Side-chain swaps in a minibinder against a Rhodococcus MaoC-like protein

The target was a MaoC-like domain-containing protein from Rhodococcus.

Target sequence: MAAEIVTIASLRVGDTATRRFVVDASAVDAYADLSDDHNPIHVDAEYAASTPFGRRVAHGMLVAGYVQSALTSLVAPGGVSKSYALELHAPTFVDSVVDATMTCVEADPRTGRAHFDVKITEVDTGTVVISGQAVVAFKKSAPGG

Starting minibinder sequence: SEERFEERQAFAKRMNERMLEENGGKEFTDEQHSLFWEWLWEFIIRLHNGPITEEEYRRFLDEFIEEFRKLQ

Co-folded model of the target and the binder:
Amino acid sequence: MAAEIVTIASLRVGDTATRRFVVDASAVDAYADLSDDHNPIHVDAEYAASTPFGRRVAHGMLVAGYVQSALTSLVAPGGVSKSYALELHAPTFVDSVVDATMTCVEADPRTGRAHFDVKITEVDTGTVVISGQAVVAFKKSAPGG
Amino acid sequence: SEERFEERQAFAKRMNERMLEENGGKEFTDEQHSLFWEWLWEFIIRLHNGPITEEEYRRFLDEFIEEFRKLQ
Repeated sequence: MAAEIVTIASLRVGDTATRRFVVDASAVDAYADLSDDHNPIHVDAEYAASTPFGRRVAHGMLVAGYVQSALTSLVAPGGVSKSYALELHAPTFVDSVVDATMTCVEADPRTGRAHFDVKITEVDTGTVVISGQAVVAFKKSAPGG
Repeated sequence: SEERFEERQAFAKRMNERMLEENGGKEFTDEQHSLFWEWLWEFIIRLHNGPITEEEYRRFLDEFIEEFRKLQ
């Protein structure tokens, strides 16, 4: 059976989804291959150990990408990402556990746009490693409708 | 090393706890996030160069909080 189409009318300000991920070595290695970003700080444990970081760090965009899972749980099918504007405040070390949270802060049926706050938190420290905004586009409401 | 990693994680956690106390539950601004990382980075650099004393730890934390208050 086909999933029900999500429309902007189904969203409420405050609607929130959180998804938890372990950013393990295999995920970082796979992302390095996928993105062709083999910076030794990501893929070379011996090199990373020699730096002040002391451990491999995940690609910032890998970690940021985890919010897409949370977004999908709120807006799919029907909503499509229009934009993300994110700040990468801190690195995420290999084997960290993160929570990726999306919170609806505005849903406007006239424009067909919904706005979300984005936050990624490292569970062990409680620190926000990534934050920002996302915009999701839906089909606009029909006039008079 | 693993020991140094644990020390930096403990410091990051302590800084975050103090920020939450100081900010009264308000969302952190980008400037406050930047200060957090800059301070944590200085701690990481210092720890890379050798063991840190209890007095140094307290100084890093106290100075961070002093600077954080200027952003409120």

All structures and outcomes were computed rather than measured, with each effect reflecting how a model judged the predicted interface.

The first mutant, I45→F, replaced an isoleucine in the binder's second helix that rested against target P52. Its predicted binding to the target was a step back from the starting design, which remained the incumbent, or best design so far. The model could not place the mutant reliably, so its contacts were unknown. A rigid phenyl ring may have fitted beside the proline less well than the smaller aliphatic side chain.

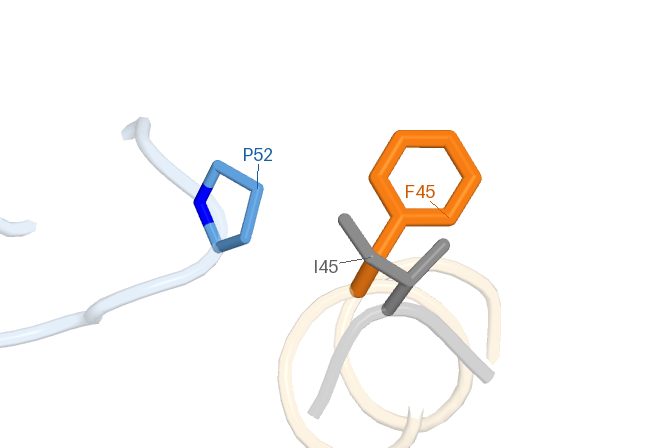
Binder swap I45→F beside target P52, with the old side chain in gray, the new one in orange and the target in blue. In every panel, a dashed line is a polar contact in that particular model; the description keeps to bonds found in a majority of the models.

W41→Y changed a second-helix tryptophan that lay against target P52 and F53. The model indicated essentially unaltered binding, and the incumbent stayed. The tyrosine still met F53 but no longer reached P52, which suggested that a smaller aromatic ring could do much the same job on this hydrophobic loop.

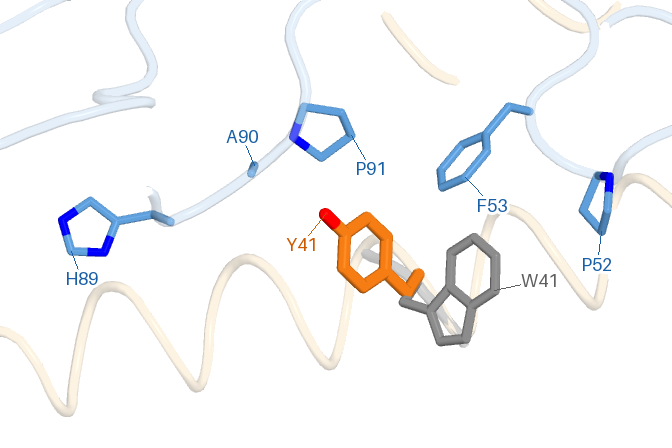
Binder swap W41→Y with target P52, F53, H89, A90 and P91.

A12→L enlarged an alanine in the binder's first helix that touched target T125. In the prediction, it appeared to impair binding severely, and it was dropped. No dependable bound arrangement emerged. A branched, wholly nonpolar side chain was plausibly a poor match for the surface around the threonine's hydroxyl group.

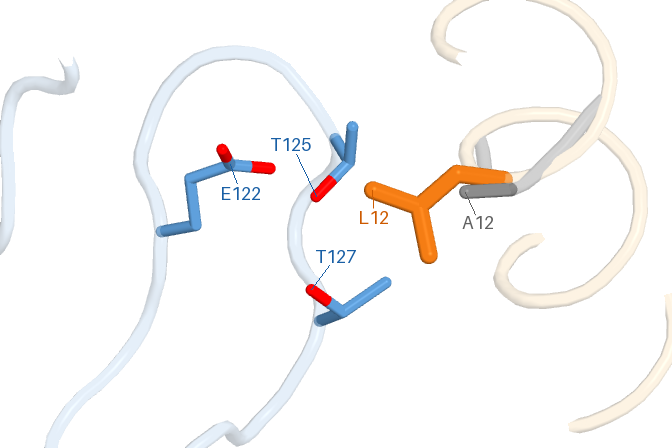
Binder swap A12→L, laid onto the earlier design's pose, with target E122, T125 and T127.

F5→Y/H33→L altered both helices, where binder F5 had leaned on target R55 and F93, and binder H33 on target H89 and V128. Modelled engagement of the target persisted about unchanged, and neither swap was kept. Each new side chain met the same partners as the old one, so an added hydroxyl at position 5 and an aliphatic group at position 33 seemed tolerable, at least together.

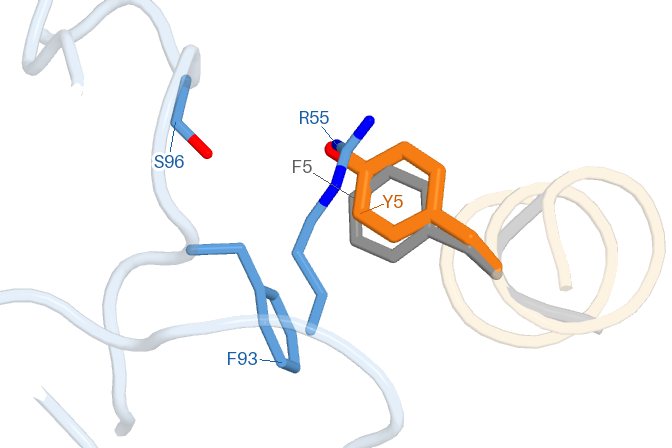
Binder swap F5→Y with target R55, F93 and S96.

Q9→R/A12→Y replaced two first-helix residues that touched target T125, with Q9 also hydrogen bonding to target E122. The pair was predicted to render the binder far less potent at binding than the incumbent, and was discarded. The model found no convincing placement for it. The tyrosine ring may have crowded the T125 loop, or the longer, charged arginine may have fitted badly, but the two effects could not be separated.

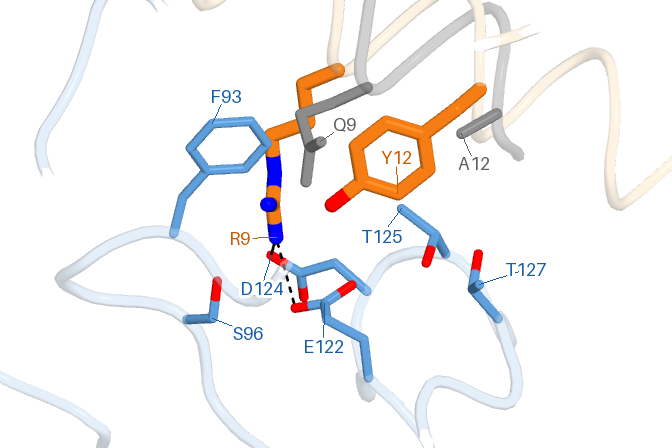
Binder swaps Q9→R/A12→Y with target F93, S96, E122, D124, T125 and T127.

F5→Y/Q9→L changed the binder ring lying on target R55 and F93, along with the glutamine that bonded to target E122 and touched T125. This mutant was expected to be less able to bind, so the incumbent stood. Its position on the target was uncertain. Because F5→Y had been tolerated in another pairing, suspicion fell on the leucine, which cannot offer a side-chain hydrogen bond to a carboxylate, although Q9→L was not tested alone.

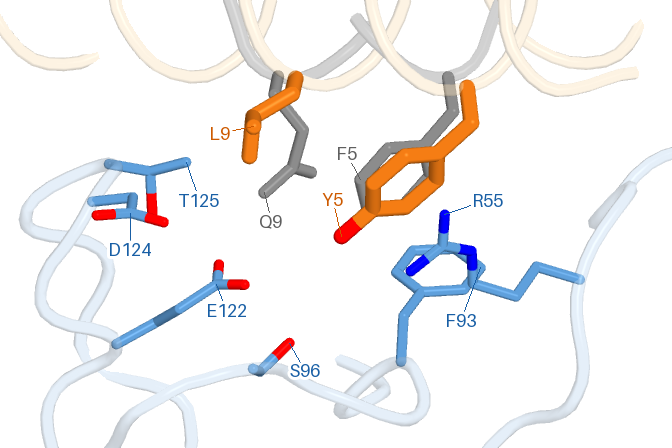
Binder swaps F5→Y/Q9→L with target R55, F93, S96, E122, D124 and T125.

R8→A cut back a first-helix arginine that lay against target F53 and F93 and hydrogen bonded to the F53 backbone. The computed result was a regression from the incumbent, and the swap was not kept. No trustworthy complex was available to inspect. Alanine was probably too short to cover any of the aromatic surface that the arginine had reached.

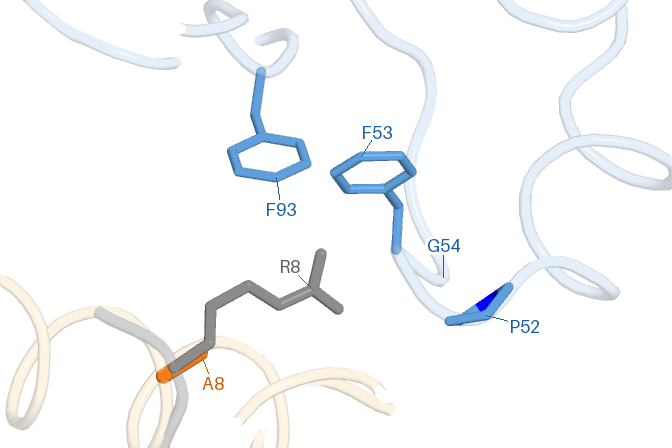
Binder swap R8→A with target P52, F53, G54 and F93.

R8→Y put an aromatic ring in place of the same arginine, the partner of target F53 and F93. Model output showed binding roughly unaltered, leaving the incumbent in place. The tyrosine kept only the contact with F93, and binder Q9 lost its hydrogen bond to target E122. Set beside the alanine mutant, this suggested that bulk against F93 mattered more at position 8 than the positive charge or the backbone hydrogen bond.

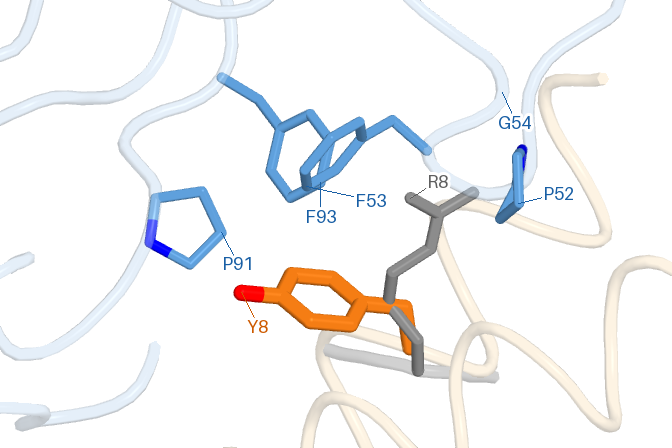
Binder swap R8→Y with target P52, F53, G54, P91 and F93.

A12→W/K13→L made neighbouring first-helix positions more hydrophobic, and both old residues had touched target T125. The pair appeared to weaken predicted binding greatly and was set aside. The model could not settle on a bound geometry. The result fitted the idea that position 12 disliked large hydrophobic groups, though replacing the lysine could also have contributed.

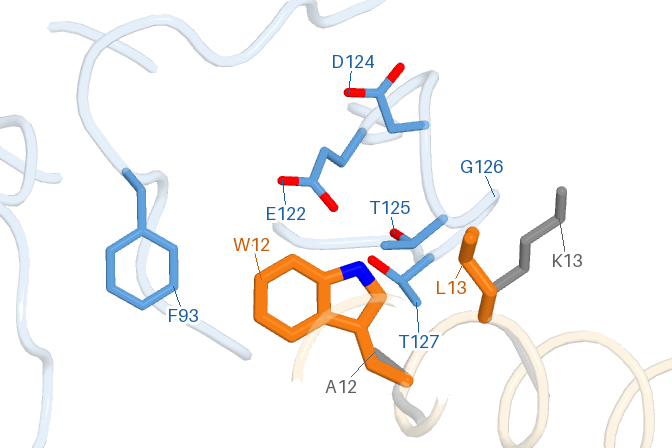
Binder swaps A12→W/K13→L, laid onto the earlier design's pose, with target F93, E122, D124, T125, G126 and T127.

A12→Q gave a longer, polar side chain to the alanine position beside target T125. Predicted engagement of the target intensified, and this mutant became the incumbent. The glutamine lay against target T125 and T127 and hydrogen bonded to E122 and T127, while binder Q9 gave up its contacts with E122 and T125. Size alone was therefore unlikely to have been the trouble with leucine. The site seemed to accept a flexible side chain whose amide tip could pair with the surrounding carboxylate and hydroxyl groups.

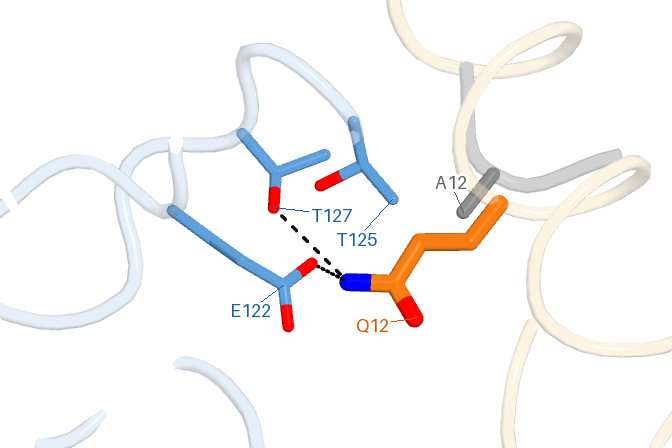
Binder swap A12→Q with target E122, T125 and T127.

Q12→T/W41→P replaced the new glutamine, in contact with target E122, T125 and T127, and the tryptophan on target P52 and F53. The mutant was computed to be much less able to bind than the incumbent, and both swaps were dropped. It had no credible docked position. Proline lacks the backbone NH that a helix needs and may have distorted the second helix while removing an aromatic contact. Threonine was probably too short to reproduce the glutamine's bonds, so either swap could have been responsible.

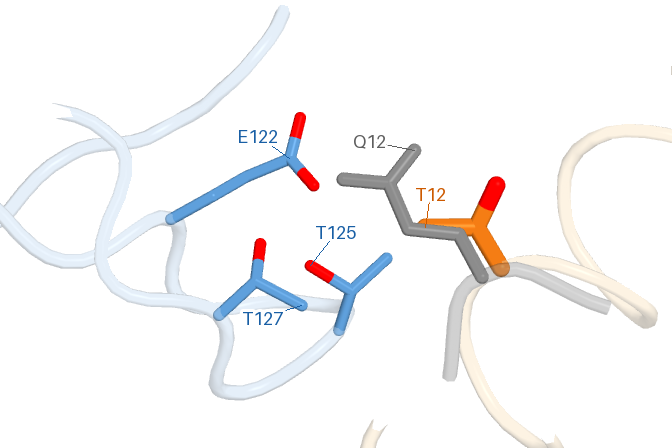
Binder swap Q12→T, laid onto the earlier design's pose, with target E122, T125 and T127.

F36→L removed a second-helix ring that sat against target T127. For predicted binding, this was a large regression from the incumbent, and F36 was retained. The model gave no reliable picture of the new interface, and the modest contact with T127 hardly explained so large an effect. The phenylalanine may also have helped to hold the binder's helices in position.

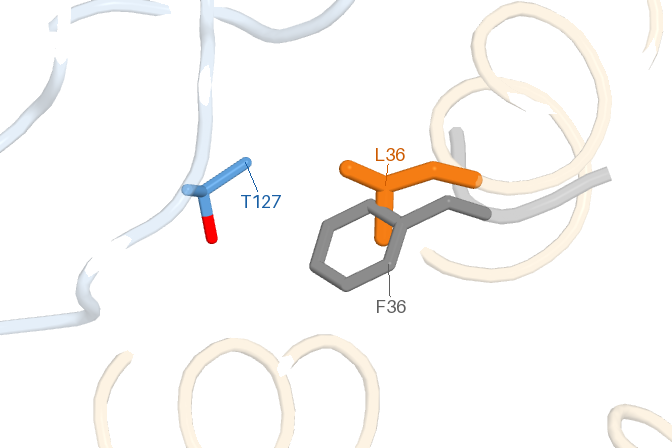
Binder swap F36→L beside target T127.

E27→Y/W41→I changed a binder loop glutamate that formed a salt bridge with target K119, together with the tryptophan covering target P52 and F53. The model reported strongly impaired binding, and the incumbent was unchanged. The new contacts could not be read with confidence. Since tyrosine had been tolerated at position 41, isoleucine may have lacked a needed aromatic face, but loss of the salt bridge was another possible cause.

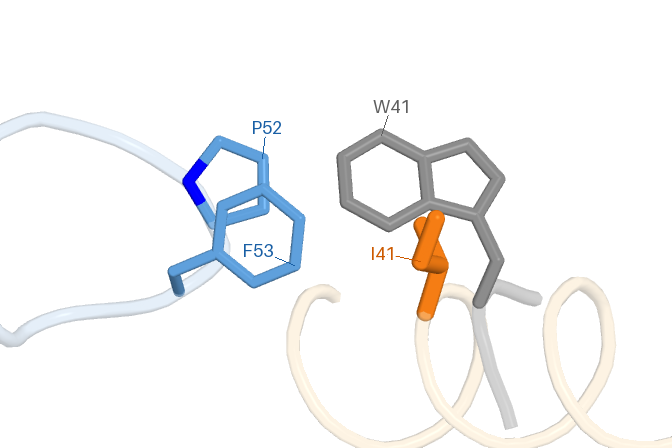
Binder swap W41→I with target P52 and F53.

I44→M exchanged a second-helix isoleucine touching target P52 for a longer, unbranched side chain. It appeared to improve modelled binding and joined A12→Q in the incumbent. The methionine reached target F53 as well as P52, probably because its flexible chain could follow the contour of both rings. Elsewhere, binder H48 gained a hydrogen bond to the backbone of target S50, and binder Q9 regained its contacts with target E122 and T125. Binder Q12 and N16 no longer lay against target T127, nor binder W37 against target H89, so the gain may have involved a small resettling of the whole interface.

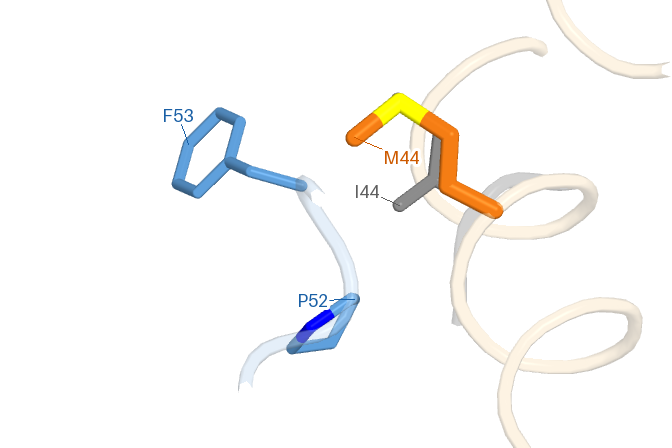
Binder swap I44→M with target P52 and F53.

H48→Q replaced a second-helix histidine that lay along target S50, T51 and P52 and hydrogen bonded to the backbones of S50 and T51. Computed engagement of the target held about level, and the histidine stayed. The glutamine kept the S50 bond and the P52 contact, while binder Q9 lost its bond to target E122. An amide could apparently stand in for the imidazole at this exposed stretch of backbone, even without reaching T51.

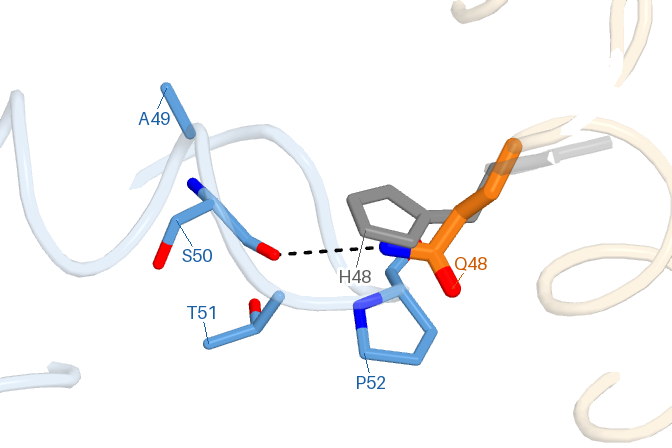
Binder swap H48→Q with target A49, S50, T51 and P52.

F5→D/D30→N added a negative charge to the first helix and removed one from the second. Binder F5 had rested on target R55 and F93, whereas binder D30 had no consistent partner in the incumbent. The pair was predicted to make the binder more potent at binding, and both swaps were carried forward. D5 left F93 but stayed against R55 and formed a salt bridge with it, and N30 only grazed target E87 and H89. Binder E2 lost its own bridge to R55, binder Q9 lost target E122 and T125, and binder N16 gained contact with target G126. The new charge pair may have helped, as may the removal of an acid near E87, but neither swap was tested alone.

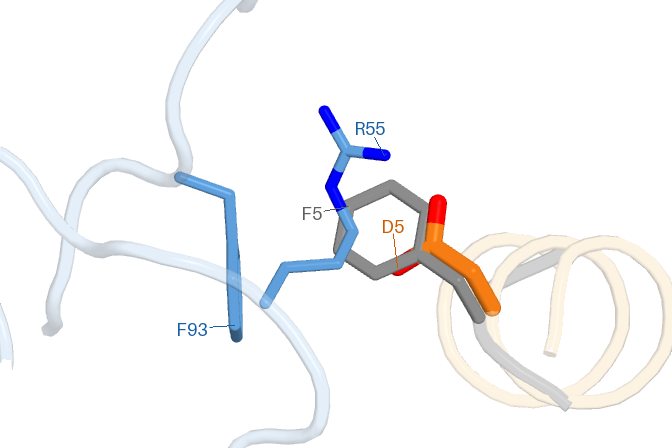
Binder swap F5→D with target R55 and F93.

N16→L replaced a first-helix asparagine that touched target G126 and hydrogen bonded to the backbones of T125 and G126. The swap was expected to leave the binder far less able to bind, and it was rejected. Leucine still touched G126 but made neither bond, and a new hydrogen bond from binder K13 to the backbone of target D124 did not compensate. Since the two side chains are similar in size, the likely cost lay in covering the loop's polar backbone without giving it a partner.

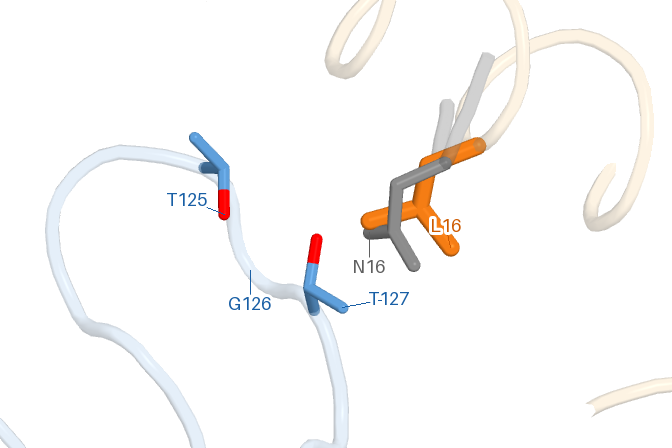
Binder swap N16→L with target T125, G126 and T127.

The best design overall carried F5→D/A12→Q/D30→N/I44→M. It was predicted to bind far better than the starting design, and its interface was modelled with confidence.

Final sequence: SEERDEERQAFQKRMNERMLEENGGKEFTNEQHSLFWEWLWEFMIRLHNGPITEEEYRRFLDEFIEEFRKLQ

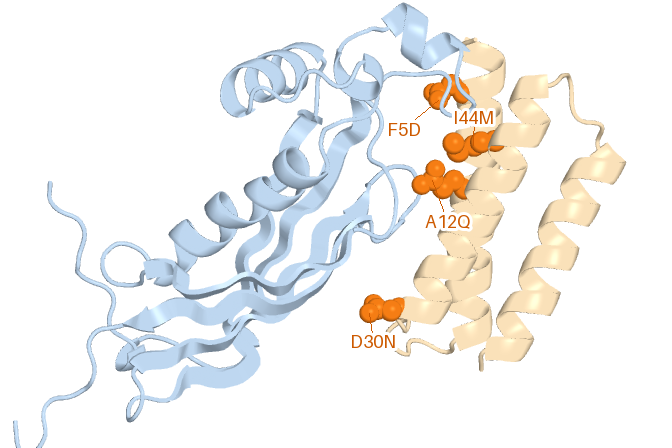
The whole final complex, with the target in pale blue, the binder in pale orange and the side chains that differ from the start as orange spheres.

Around target E122 and the T125 to T127 loop, the predictions favored hydrogen-bonding amides from the binder's first helix, namely Q12 and N16. Leucine was strongly disfavored at either position, as were the double mutants with an aromatic residue at 12. Binder position 8 seemed to need enough bulk to reach target F93, which arginine and tyrosine supplied. Aspartate at binder position 5, facing target R55, was favored together with a neutral asparagine at position 30, near target E87.

Around target P52, F53 and P91, the predictions favored hydrophobic cover from the binder's second helix, supplied by W37, an aromatic ring at 41, a flexible methionine at 44 and isoleucine rather than phenylalanine at 45. They also favored keeping binder F36 against target T127, and accepted either histidine or glutamine at binder position 48 as a partner for the target backbone at S50. The changes they most clearly argued against were putting greasy side chains on the polar loop, shrinking F36, trimming position 8 to alanine and enlarging position 45 to a ring. Giving up the aromatic ring at 41 also looked risky, although that evidence came only from double mutants.